# Side-chain choices in a minibinder for a hydrolase

The target, a hydrolase, presents a chemically mixed site: a strand with backbone groups available for hydrogen bonding, nonpolar helical surface, and charges of both signs. A binder has to make up for the water it displaces from any polar group it covers. All structures and binding effects described here are computed, not measured.

Target sequence: MPNRMYIEESGDGVPVVCLHTAGSDSRQYRHMQTDDEVLSRFRVLAFDLPWHGKSLPPDRWWRREYLLTSELYIASVMAVIDALDLEQPIVVGCSMAGSLVLELALTHGDRIGGVIGFSGAAKVEGRFDDWSLKPDINSNQAVPSWTYGLMAPQSPEPARREVWWTYAQGGPGVYRGDTYYYSNGMDLRGREREIDTARCPVYLFAGEYDYACSPEETEATIAAIPGARGGVMRGIGHFPVAENYPLCKTYLWPALLDLADRRAGNGIA

Starting binder, 80 residues: MKLKLKALNEEEVAQDNINHDSPALQKLYRDLEAADDDEEEKVEADIRELKAPQAKPIEEDKGFKHYDLEVDFEADDDDN

Backbone model:
Amino acid sequence: MPNRMYIEESGDGVPVVCLHTAGSDSRQYRHMQTDDEVLSRFRVLAFDLPWHGKSLPPDRWWRREYLLTSELYIASVMAVIDALDLEQPIVVGCSMAGSLVLELALTHGDRIGGVIGFSGAAKVEGRFDDWSLKPDINSNQAVPSWTYGLMAPQSPEPARREVWWTYAQGGPGVYRGDTYYYSNGMDLRGREREIDTARCPVYLFAGEYDYACSPEETEATIAAIPGARGGVMRGIGHFPVAENYPLCKTYLWPALLDLADRRAGNGIA
Amino acid sequence: MKLKLKALNEEEVAQDNINHDSPALQKLYRDLEAADDDEEEKVEADIRELKAPQAKPIEEDKGFKHYDLEVDFEADDDDN
């Protein structure tokens, strides 16, 4: 059965593919996708994974179990790249997608112009659990409440409410299915040195207040990947691009410019 | 892998923007999980009624392009 994926883009220039977090959707990138400075130099694409947002699940989805695997995730990203004929795009991801971009750099680094991960690591333990499927838990209240607590208290309240609202709209079982990838489907430990950062540059950032993927886990991942760049972002939590875009941009923008410059140096317009 | 890309106009985007959950919709999803085959059709119909979109262009979508990508991950390109 075919899967359906909704895609939106804005701006012109170097292609950037943005990957949403577990249980959410492409709306997390709307602040970036409406930033005129970014849009004057970058073509910013975001899409909804199968089962998420406007990417409606298959018929009789309630009789199916959704689990996100490395294979499905990578195939979904590569399908977008192929369908839109993107040449050496920059790929940006947060949370599970912050880890997915590392896997892309490893397995598809010859197709990717560089990656920027937020709140990801070579391995994240303990995110996959059935708590959101229990019959007596209202997951449409529990999941947004949980994810709200992962944001920094300094992040602007309207932005934090946007993240909360998007998570309130997720379908049953979708958040759980995504956390399968985050904790059970992906493990890059022992393979970090295989990532060719000269060919596919890697930036990885952690939010100071992030306790779902700690700054220590992210820093250990950076240290394990020769040539990787990044660090800890002060005053920000698990959802940097969505929860506090102006602050996130102070880290994101220099990385985007560096990757665009390297891409141009390789003869790619 | 087989790919079919379709550009969407503003009306099509508005009609597909129906994933806003409500307490009533949350209850229907729980009822759907518990339903037998006869109950399932009734609950599905109620879900579709509650998810009916209110189409209105959002100003922040100005300058966006929208697409629907159909992907068959199981398809094999045996026609080479």

Each mutant is made from the baseline, the best design so far, and compared with it.

1. What happens when Asn19 to Tyr in the binder's first helix, Phe64 to Gly in a loop and Leu69 to Gly in its second strand are combined? The mutant scores far below the baseline. Asn19 has no stable partner, but Phe64 lies against target Glu8, Ser10, Arg30, Gln33 and Thr34, and Leu69 against target Ile7, Ala79, Val80 and Ala83. The mutant cannot be placed reliably. Lost packing is a likely cause, though the edits cannot be judged separately.

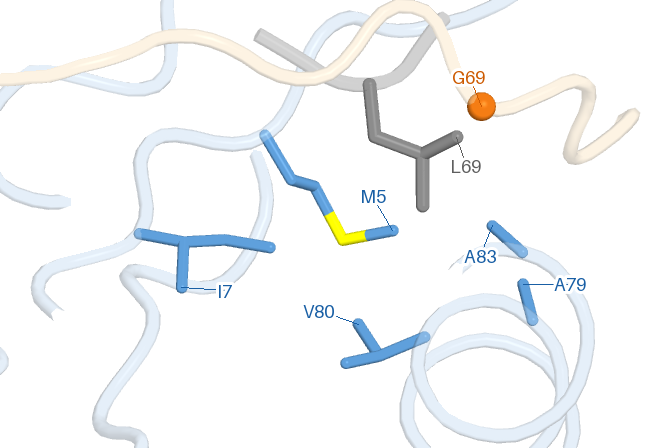
Leu69 to Gly, with the old side chain gray, the new residue orange, and target Met5, Ile7, Ala79, Val80 and Ala83 blue. Throughout, dashed lines are the polar contacts of just the one model drawn; the discussion ignores those that don't recur across predictions.

2. How does Phe73 to Leu, in the loop after the second strand, fare? The predicted effect is negative. The ring covers target Asn3, Leu72, Ala75 and Ser76, while the mutant's binding position is uncertain. Leucine is also nonpolar, so the ring's breadth probably matters.

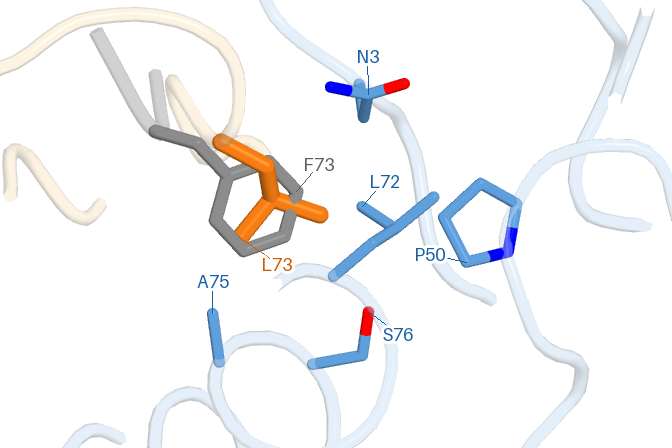
Phe73 to Leu beside target Asn3, Pro50, Leu72, Ala75 and Ser76.

3. What does Asp37 to Arg, a charge reversal in a loop, do? This mutant is expected to be a weaker binder. Asp37 has no lasting contact and the mutant gives no dependable complex, so contacts do not explain the result.

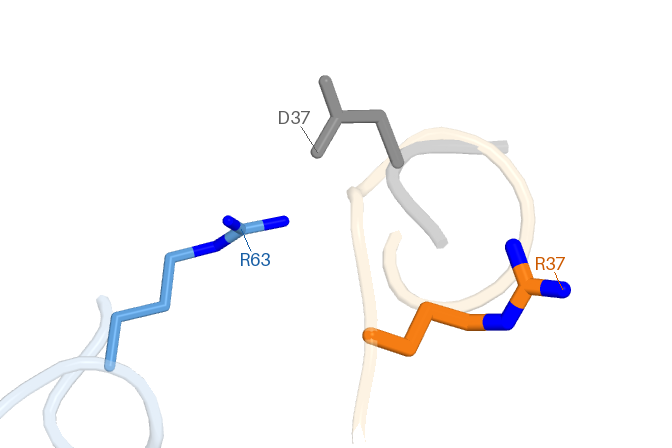
Asp37 to Arg, laid onto the earlier pose, with target Arg63.

4. What follows from Pro53 to Leu in the second helix? It scores above the baseline and is carried forward. Neither residue steadily touches the target, but the binder shifts: its Pro57 meets target Trp165 and its Ile58 meets target Arg30 and Glu162, while its Asp61 loses a salt bridge to target Arg30. Proline disrupts helical hydrogen bonding, so leucine may help indirectly, through the helix's shape.

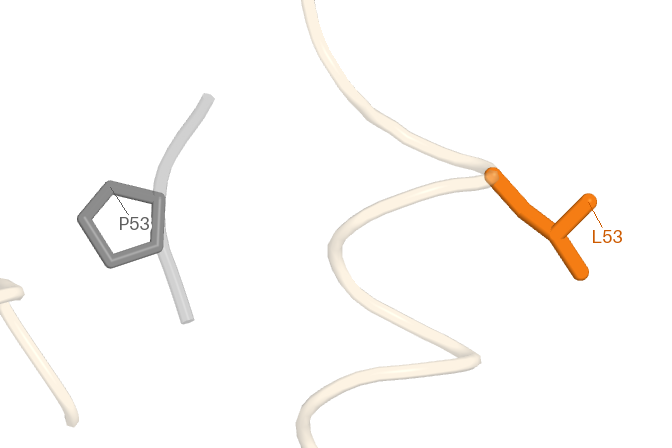
Pro53 to Leu, with the old binder laid onto the new pose and no target residue near enough to draw.

5. How does Leu3 to Lys, in the first strand, compare? The predicted effect is strongly negative. Leu3 rests on target Ala79, Asp82 and Ala83, and no trustworthy placement emerges with lysine. Despite the nearby aspartate, this largely nonpolar surface seems ill suited to a charge.

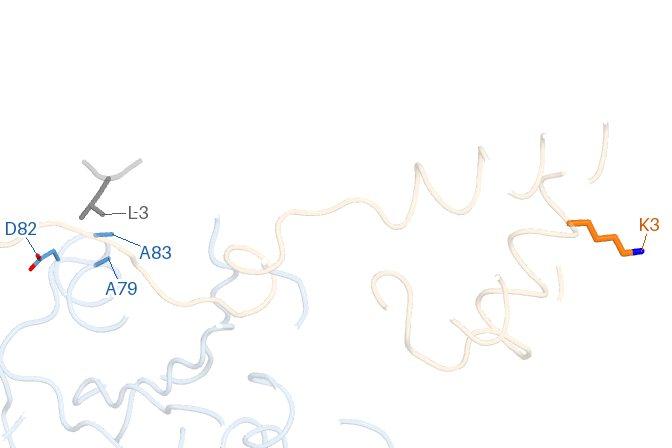
Leu3 to Lys, laid onto the earlier pose, with target Ala79, Asp82 and Ala83.

6. What about Leu69 to Val in the second strand? The mutant is expected to be a much weaker binder. Leu69 pairs its backbone with target Met5 and fits its side chain among target Ile7, Ala79, Val80 and Ala83. The valine complex is too uncertain to read. Valine suits strands but is a carbon shorter, and probably cannot fill this space.

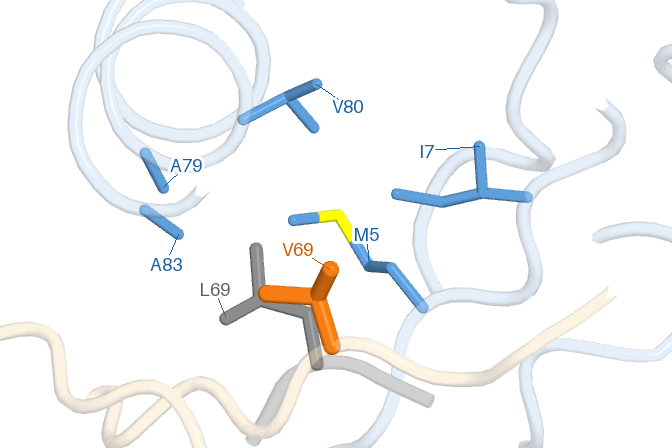
Leu69 to Val among target Met5, Ile7, Ala79, Val80 and Ala83.

7. What comes of Asp61 to Glu in the second helix? It scores about level with the baseline and is not kept. Asp61 sits near the like charge of target Glu8, whereas the longer glutamate leans on target Arg30 and Thr34. The binder moves, gaining contact with target Trp61, Trp62 and Pro172 but losing the packing of its own Pro57 and Ile58. These changes may cancel.

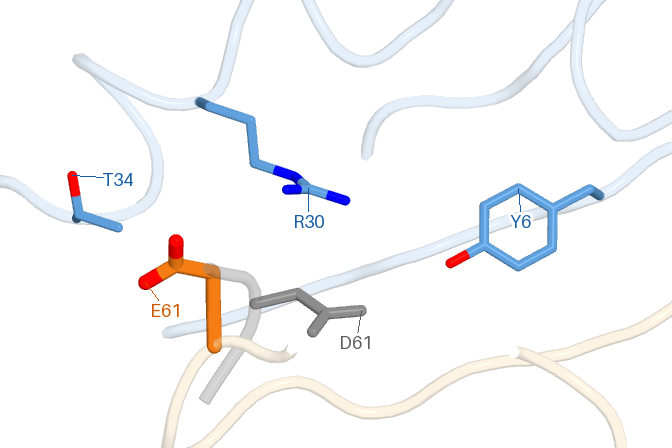
Asp61 to Glu with target Tyr6, Arg30 and Thr34.

8. Where does Phe64 to Asn, in the loop before the second strand, rank? It scores below the baseline. The ring spans target Glu8, Glu9 and Ser10 on the strand and Arg30, Gln33 and Thr34 on a helix. In a shifted pose, asparagine only hydrogen-bonds to target Glu8, apparently a poor exchange for broad packing.

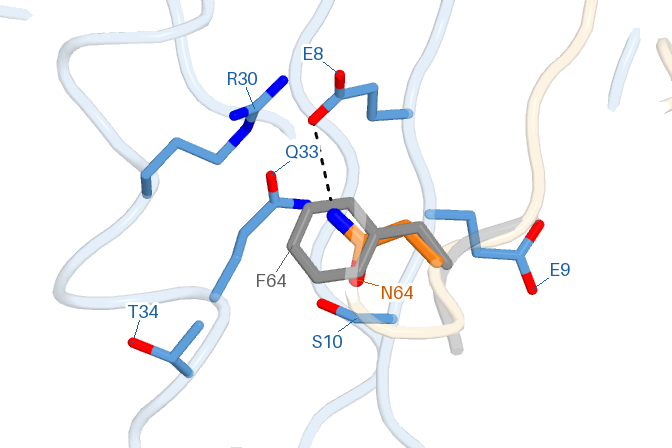
Phe64 to Asn with target Glu8, Glu9, Ser10, Arg30, Gln33 and Thr34.

9. And Phe64 to Ile? Here too the predicted effect is negative. Of the ring's partners, isoleucine retains only target Glu8 and Arg30, and binder Pro57 and Ile58 lose their packing as the pose changes. Nonpolar character seems insufficient without reach.

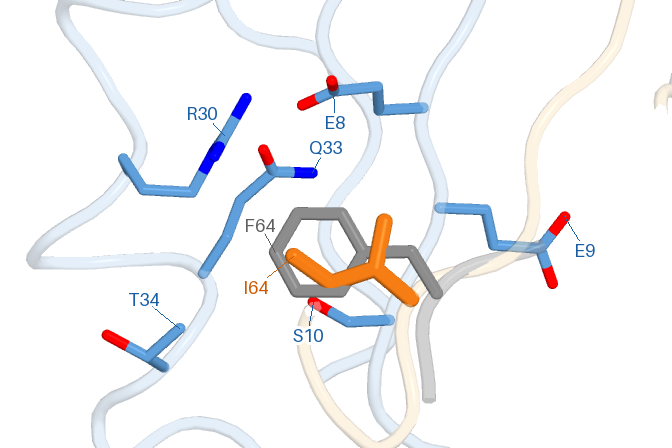
Phe64 to Ile with target Glu8, Glu9, Ser10, Arg30, Gln33 and Thr34.

10. What is the effect of Tyr67 to Val in the second strand? A much weaker binder is expected. Tyr67 pairs its backbone with target Ile7, lies across target Ile7, Glu9 and Leu84, and hydrogen-bonds to that glutamate. The mutant has no reliable pose, plausibly because valine lacks both the ring and its hydroxyl.

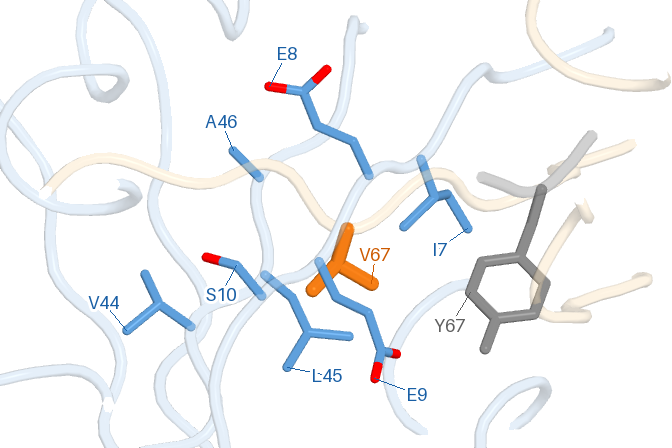
Tyr67 to Val, laid onto the earlier pose, with target residues including Ile7, Glu8, Glu9 and Ser10.

11. How does Pro57 to Glu, in the second helix, fare? It scores far above the baseline and replaces it. Proline touches target Trp165, whereas glutamate forms a salt bridge with target Arg27 and a backbone hydrogen bond with target Arg30. The binder resettles: its Ile58 loses its packing, but its Ala24 reaches target Gln169, its Leu28 meets target Trp165, and its Asp46 pairs with target Arg161. Both charge matching and removal of a helical proline may contribute.

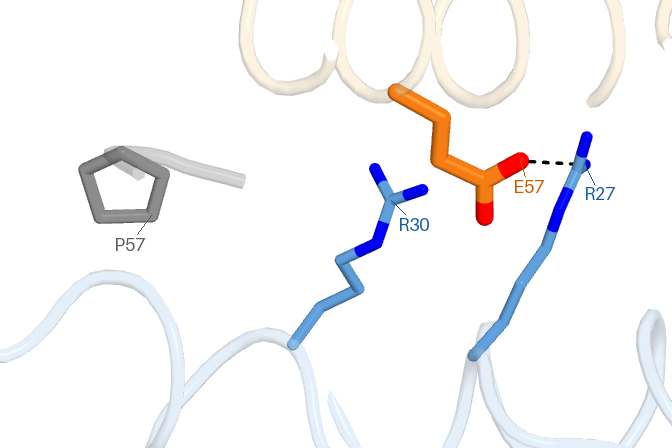
Pro57 to Glu, with the old binder laid onto the new pose, beside target Arg27 and Arg30.

12. What does His66 to Tyr do in the second strand? Its predicted effect is large and negative. Histidine hydrogen-bonds to target Tyr6. Tyrosine still touches that ring and adds target Glu8, but the hydrogen bond disappears. Among other rearrangements, binder Leu8 leaves target Tyr6 and binder Asn17 loses its bond to target Lys54. The bulkier ring may disturb a specific polar fit.

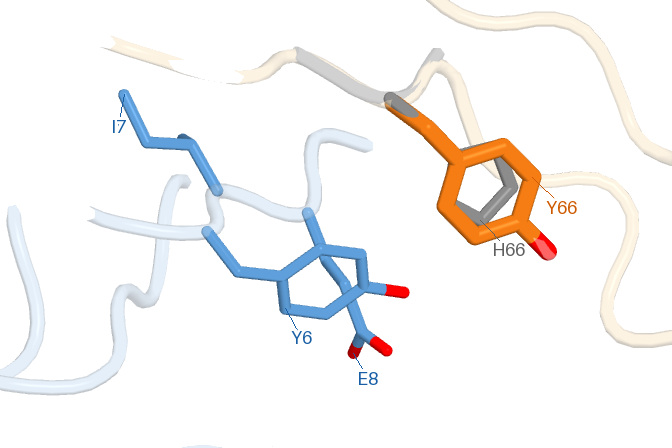
His66 to Tyr beside target Tyr6, Ile7 and Glu8.

13. How does Lys27 to Thr, in the first helix, compare? Predicted binding is essentially unchanged, and the baseline stays. Either side chain only grazes target Asn140, suggesting that little depends on this position.

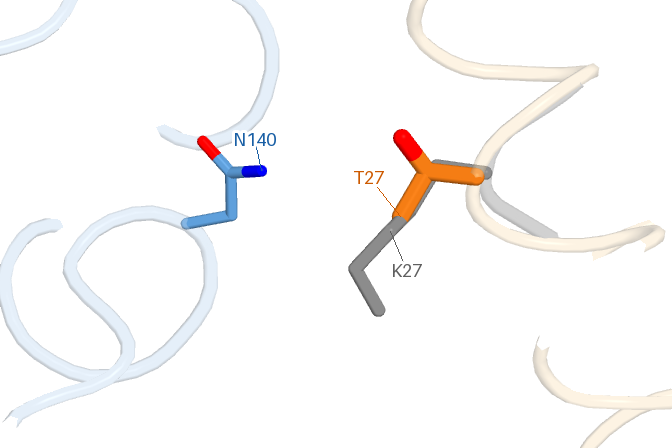
Lys27 to Thr near target Asn140.

14. What happens when Asp21 to Tyr in the first helix, Phe64 to Met in the loop and Lys65 to Glu in the second strand are combined? The mutant is expected to be a stronger binder and becomes the baseline. Tyr21 trades a salt bridge with target Arg27 for a hydrogen bond and also touches target Gln169. Met64 retains target Glu8, Arg30 and Gln33 but not Ser10 or Thr34, and Glu65 preserves the backbone pairing with target Glu9. Elsewhere, binder Glu57 gains a salt bridge to target Lys54, while binder Ala24 leaves target Gln169. No single edit can be credited.

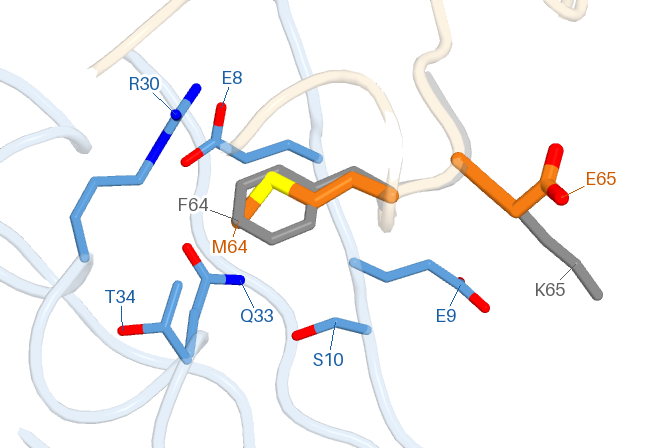
Phe64 to Met and Lys65 to Glu with target Glu8, Glu9, Ser10, Arg30, Gln33 and Thr34.

Mutant 14 is the best design overall and is predicted to bind far better than the start. It carries Asp21 to Tyr, Pro53 to Leu, Pro57 to Glu, Phe64 to Met and Lys65 to Glu.

Its sequence: MKLKLKALNEEEVAQDNINHYSPALQKLYRDLEAADDDEEEKVEADIRELKALQAKEIEEDKGMEHYDLEVDFEADDDDN

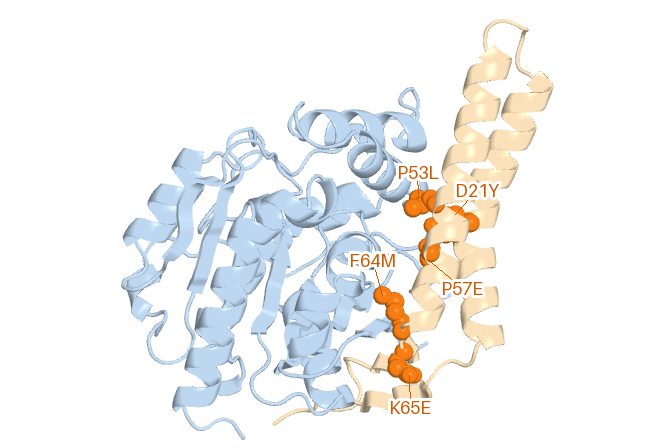
The whole final complex, with the target pale blue, the binder pale orange and side chains that differ from the start as orange spheres.

The predictions favor a binder whose residues 65, 67, 69 and 71 pair backbones with the target's strand. Around that pairing, they favor leucine at binder positions 3 and 69 and aromatic rings at 67 and 73, covering the target helix from Leu72 to Leu84, with histidine at 66 to bond to target Tyr6. Position 64 appears to need reach, supplied by phenylalanine or, alongside Tyr21 and Glu65, methionine. The second helix does best with leucine at 53 and with glutamate at 57 facing target Arg27 and Lys54. The choices to avoid are proline at those helical positions, smaller side chains at the packing sites, lysine at 3, arginine at 37 and tyrosine at 66.